The surface this nanobody covers is helical, with exposed leucine and valine side chains bordered by acidic, basic and other polar residues. It belongs to V-type ATP synthase subunit F from Haploplasma modicum. Nothing here is measured in a laboratory: structures and binding outcomes alike are computed.

Target sequence: MKNNESIVCLGHDENALLFNSSGIRGIVVKDRSKLLDEINLLIKNDIKIILISDNFKKEVEEVRNELNGVYPIFLLLPLDGISKDGVEQIRKDVERATGINLF

Starting binder: QVQLVESGGGLVQAGGSLRLSCAASGRTFIIYIMGWFRQAPGKERESVAAIKRVTDKTHYADSVKGRFTISRDNSKNTVYLQMNSLKPEDTAVYYCAAIGSSGDFPEGSIDYWGQGTQVTVSS

Numbering runs sequentially along each chain, not by an antibody scheme. Each trial edits the current lead, the best binder so far, and is compared with it.

What happens when the starting binder takes p.Arg53Ile and p.Thr55Tyr in CDR2?

Prediction: A large loss, with no reliable placement on the target. Isoleucine cannot replace binder Arg53's salt bridge to target Asp37, and tyrosine may be too bulky where Thr55 hydrogen-bonds to target Glu66. Either edit could be responsible.

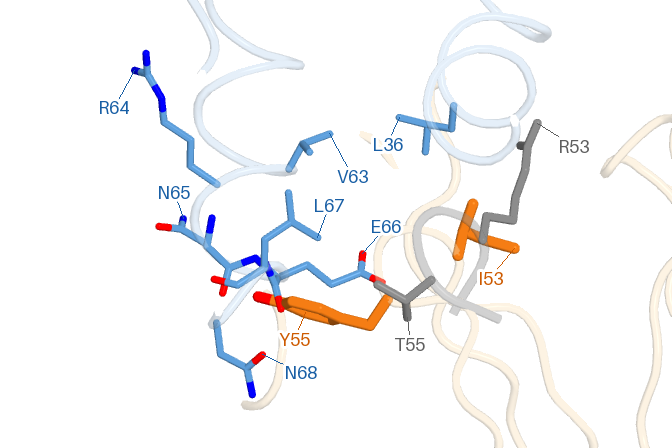
Edits p.Arg53Ile and p.Thr55Tyr overlaid on the earlier pose near target Leu36 and Glu66, with old side chains gray, new ones orange and target residues blue. Only one of the repeated predictions is pictured each time, with dashes for its possible hydrogen bonds; the text follows the consensus of the predictions, so the two can differ.

How do p.Ile30Thr in CDR1 and p.Ser102Arg in CDR3 fare?

Prediction: The pair underperforms in silico, and its pose is uncertain. Threonine offers less nonpolar surface where Ile30 meets target Arg32, Leu36 and Glu59. Arginine, despite its complementary charge, may disturb Ser102's hydrogen bonds to target Glu62.

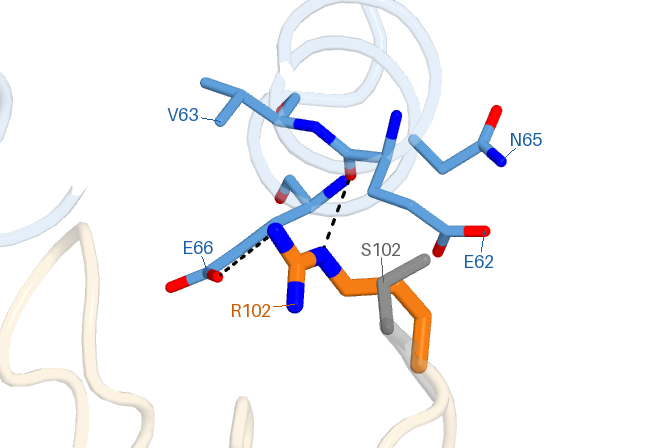
Edit p.Ser102Arg beside target Glu62, Asn65 and Glu66.

What about p.Tyr32His in CDR1 with p.Asp56Gln in CDR2?

Prediction: Binding is expected to be far worse, and no dependable complex emerges. Histidine puts a smaller, more polar ring where Tyr32 rests against target Leu36 and Glu62, while neutral glutamine cannot keep Asp56's salt bridge to target Lys44.

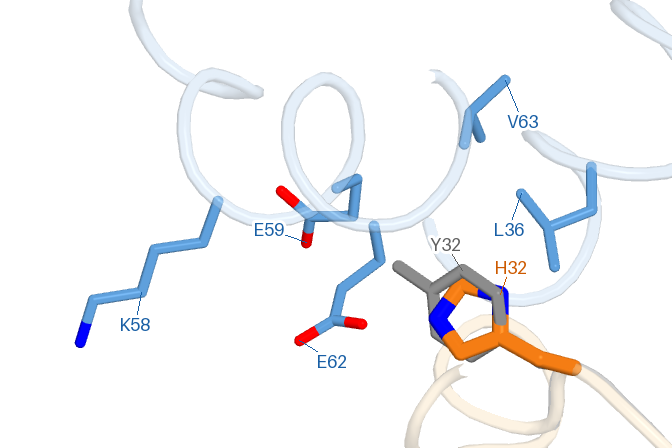
Edit p.Tyr32His overlaid on the earlier pose near target Leu36 and Glu62.

What comes of combining p.Phe29Ser, p.Ile30Phe and p.Tyr32Phe in CDR1 with p.Gly100Lys in CDR3?

Prediction: A gain, and all four edits enter the current lead. Ser29 sits against target Ser33, which Phe29 only grazes. Phe30 keeps target Glu59 but trades Arg32 and Leu36 for Lys58. Phe32 retains target Leu36 and Glu62, suggesting the tyrosine hydroxyl is dispensable. Position 100 makes no lasting contact before or after, and binder Ser102 shifts its packing from target Glu62 to Glu66. No single edit can take the credit.

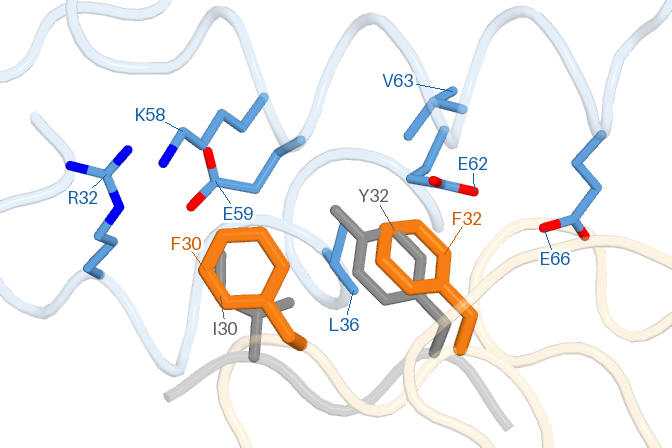
Edits p.Tyr32Phe and p.Ile30Phe among target Leu36, Lys58, Glu59 and Glu62.

What does p.Phe32Met do?

Prediction: The variant is predicted to bind worse. Met32 keeps target Glu62 and reaches Glu66 but leaves Leu36, so a flexible chain may cover this nonpolar spot less well than a ring. Binder Ser102 gains contact with target Asn65 but loses its hydrogen bond to the Glu62 backbone.

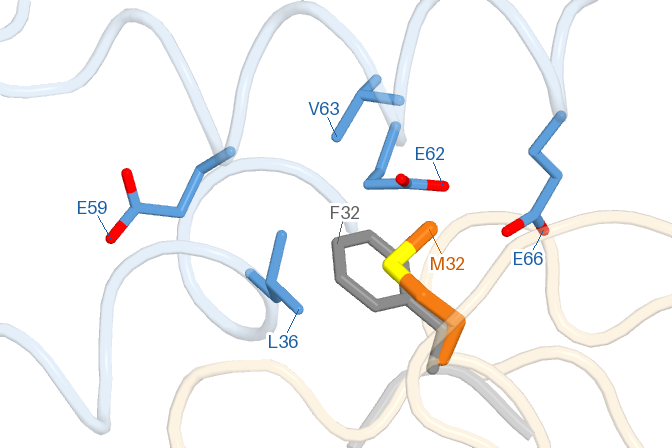
Edit p.Phe32Met beside target Leu36, Glu62 and Glu66.

How does the binder respond to p.Ser29Lys, p.Phe32Leu, p.Arg53Lys and p.Ser102Asn?

Prediction: It underperforms heavily in silico and cannot be placed reliably. The replaced residues span all three loops and touch target Ser33, Leu36, Asp37 and Glu62, among others, so this trial isolates no cause.

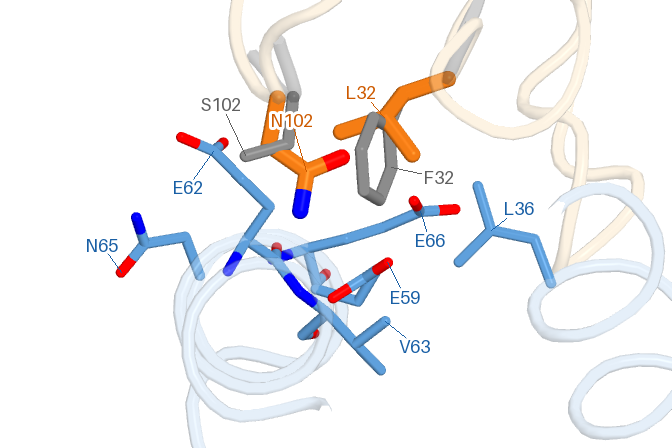
Edits p.Ser102Asn and p.Phe32Leu overlaid on the earlier pose near target Leu36, Glu62 and Glu66.

And p.Arg53Lys alone?

Prediction: A large loss, although the charge is unchanged. Lys53 still touches target Leu36 but loses the Asp37 salt bridge and the hydrogen bonds to Asn40 and the Ser33 backbone. Arginine's longer reach and branched, donor-rich tip probably sustain this network.

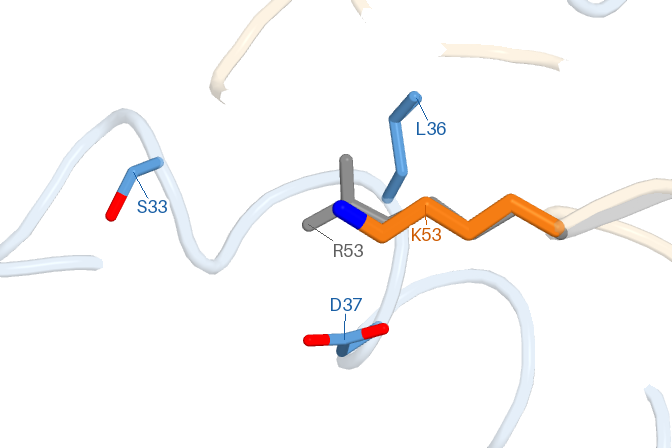
Edit p.Arg53Lys beside target Ser33, Leu36 and Asp37.

What is the effect of p.Asp56Ser?

Prediction: This design outperforms the current lead in silico and replaces it. Ser56 keeps the hydrogen bond to target Asn40 while giving up the Lys44 salt bridge, and binder framework residue Asn74 gains its own hydrogen bond to Asn40. A small, neutral side chain may let these polar groups settle together, outweighing the lost charge pair.

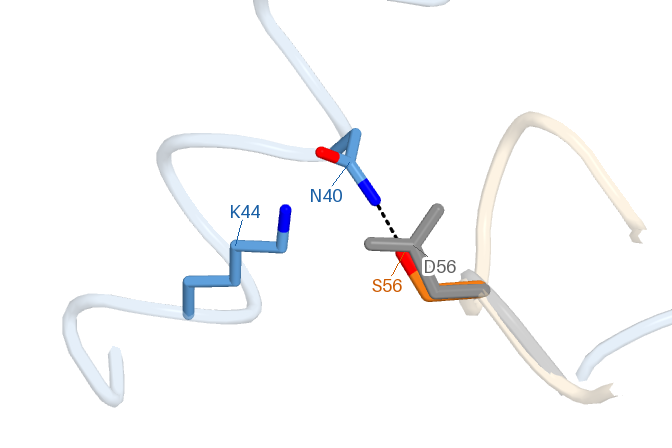
Edit p.Asp56Ser beside target Asn40 and Lys44.

How does p.Phe32Asp compare?

Prediction: Modelled binding is far worse, with no trustworthy pose. In the current lead, Phe32 lies against target Leu36, Glu62 and Val63. Aspartate would put a negative charge beside two nonpolar side chains and another acid, a likely mismatch.

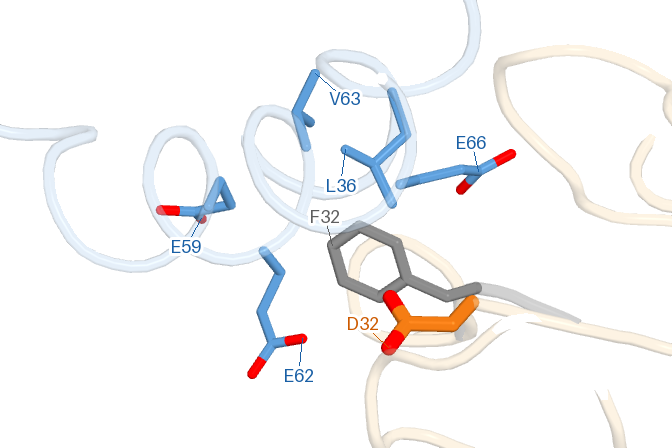
Edit p.Phe32Asp overlaid on the earlier pose near target Leu36, Glu62 and Val63.

What if p.Phe32Trp comes with p.Ser102Thr?

Prediction: The trial gives a large computed loss and leaves the new contacts unresolved. Tryptophan may overfill Phe32's place by target Leu36 and Val63, or threonine's extra methyl may hinder Ser102's hydrogen bonds to target Glu62.

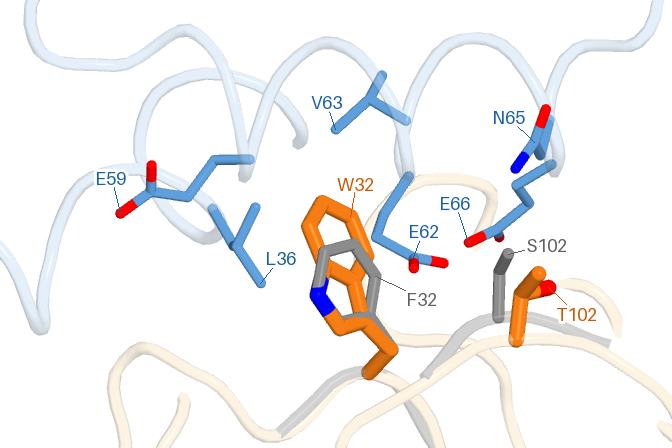
Edits p.Phe32Trp and p.Ser102Thr overlaid on the earlier pose near target Leu36, Glu62 and Glu66.

Where does p.Val54Leu in CDR2 leave the design?

Prediction: Far behind in silico, without a settled pose. Val54 nestles against target Leu36 and Val63 while its backbone hydrogen-bonds to target Asn40. One extra carbon and different branching may be enough to displace that backbone.

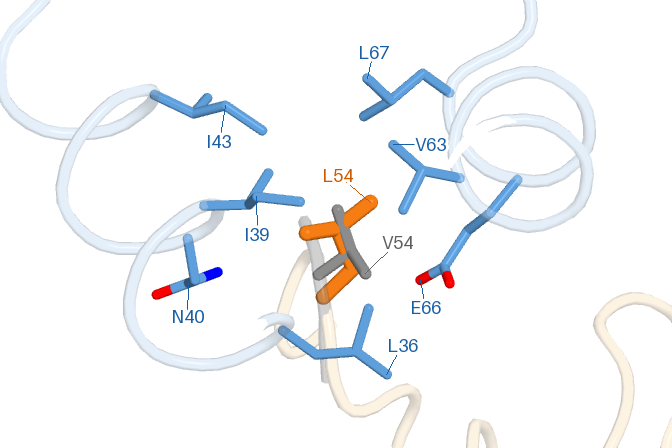
Edit p.Val54Leu among target Leu36, Asn40 and Val63.

What does p.Val54Phe give at the same position?

Prediction: Another large loss, again with uncertain placement. Both replacements are hydrophobic and bigger than valine, which suggests that space beside target Leu36 and Val63 is tight.

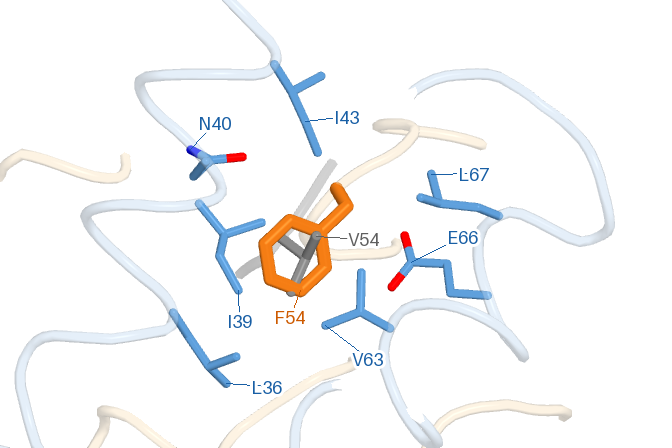
Edit p.Val54Phe among target Leu36, Ile39 and Val63.

How do p.Ile31Trp in CDR1 and p.Arg53His perform together?

Prediction: The design is predicted to bind much worse. Position 31 only brushes target Leu36 with either side chain. His53 keeps target Leu36 and Asn40, but exchanges the Asp37 salt bridge for hydrogen bonds and loses Ser33. Binder Phe30 trades target Lys58 for Leu36, and binder Val54 gains target Glu66. The missing salt bridge is a plausible cause, as with lysine, though tryptophan may contribute.

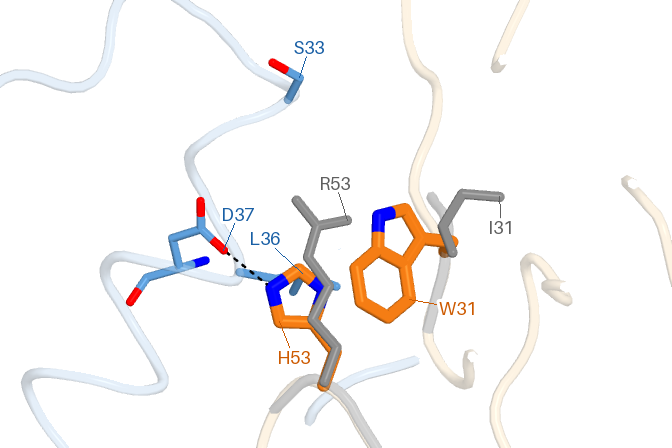
Edits p.Arg53His and p.Ile31Trp beside target Ser33, Leu36 and Asp37.

What follows from p.Phe32Ser?

Prediction: A steep loss, with no well-defined complex. Serine is probably too small and polar to cover target Leu36, Glu62 and Val63 as the ring does. Since serine is neutral, charge alone seems not to explain this position's sensitivity.

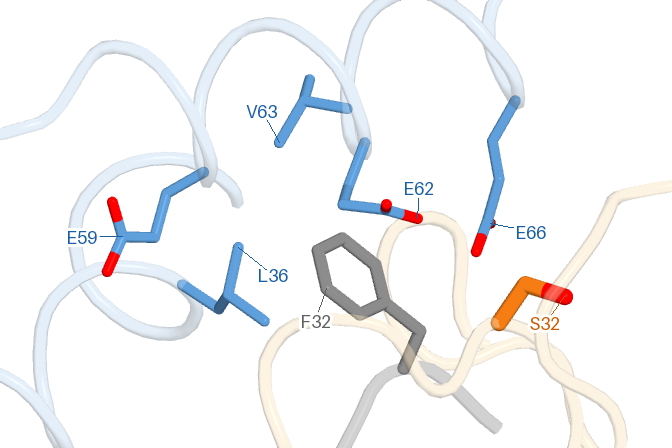
Edit p.Phe32Ser overlaid on the earlier pose near target Leu36, Glu62 and Val63.

What changes with p.Ser101His and p.Ile110Val in CDR3?

Prediction: The variant is predicted to bind better and becomes the current lead. Ser101 scarcely reaches target Glu62, whereas His101 lies against it and forms a hydrogen bond. Position 110 has no persistent target contact in either form. Histidine is the likelier contributor, though neither edit is tried alone.

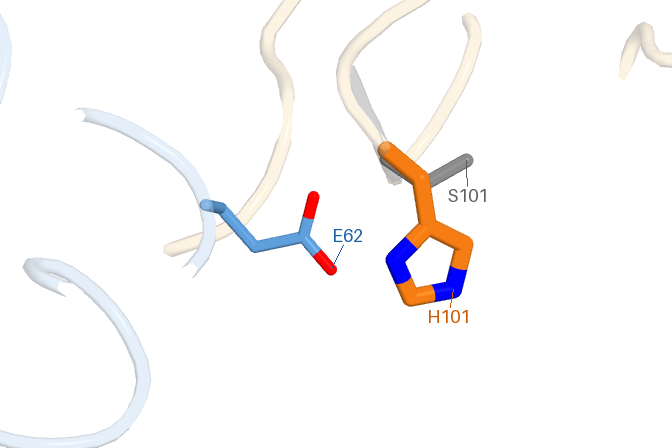
Edit p.Ser101His beside target Glu62.

How does the neighboring edit p.Ser102His fare?

Prediction: It underperforms in silico. His102 keeps the backbone hydrogen bond to target Glu62 and touches target Asn65 as well as Glu66, but serine's side-chain bond to Glu62 disappears. The added packing apparently does not compensate.

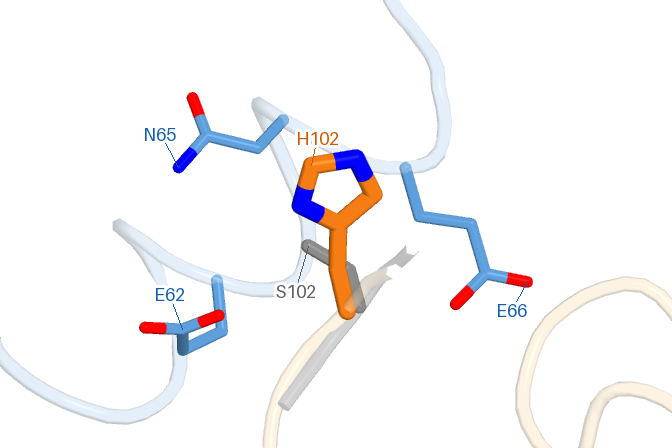
Edit p.Ser102His beside target Glu62, Asn65 and Glu66.

The best design overall carries p.Phe29Ser, p.Ile30Phe, p.Tyr32Phe, p.Asp56Ser, p.Gly100Lys, p.Ser101His and p.Ile110Val. It is predicted to bind far better than the start, with a confidently modelled interface.

Final binder: QVQLVESGGGLVQAGGSLRLSCAASGRTSFIFIMGWFRQAPGKERESVAAIKRVTSKTHYADSVKGRFTISRDNSKNTVYLQMNSLKPEDTAVYYCAAIKHSGDFPEGSVDYWGQGTQVTVSS

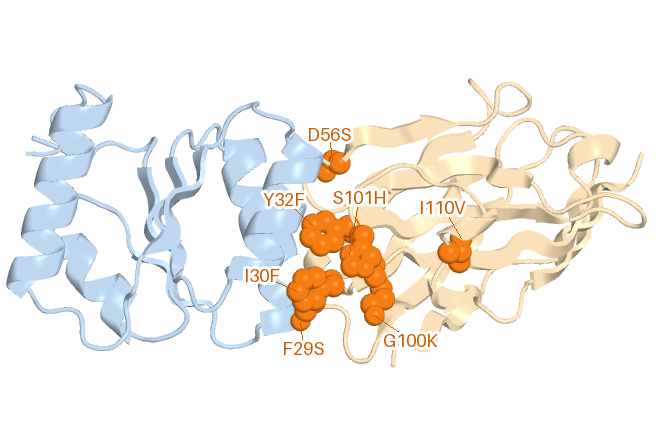
The whole final complex, with the target pale blue, the binder pale orange and side chains that differ from the start as orange spheres.

What does this target want from a binder?

The predictions favor closely fitted nonpolar side chains over target Leu36 and Val63: phenylalanine at binder position 32 and compact valine at 54. Around them, they favor arginine at 53 for target Asp37 and Ser33, serine at 56 for target Asn40, and serine at 102, probably with histidine at 101, for target Glu62. Binder Phe30 adds packing along target Lys58, Glu59 and Glu62. Binder Lys52 and Thr55 meet target Glu66, and framework Arg72 and Asn74 engage target Asp37 and Asn40, though no trial isolates these supporting residues.

The predictions disfavor enlarging binder position 54, replacing the ring at 32 with a flexible, small or acidic side chain, and giving up the hydroxyl at 102. At 53, even lysine is a poor predicted substitute for arginine.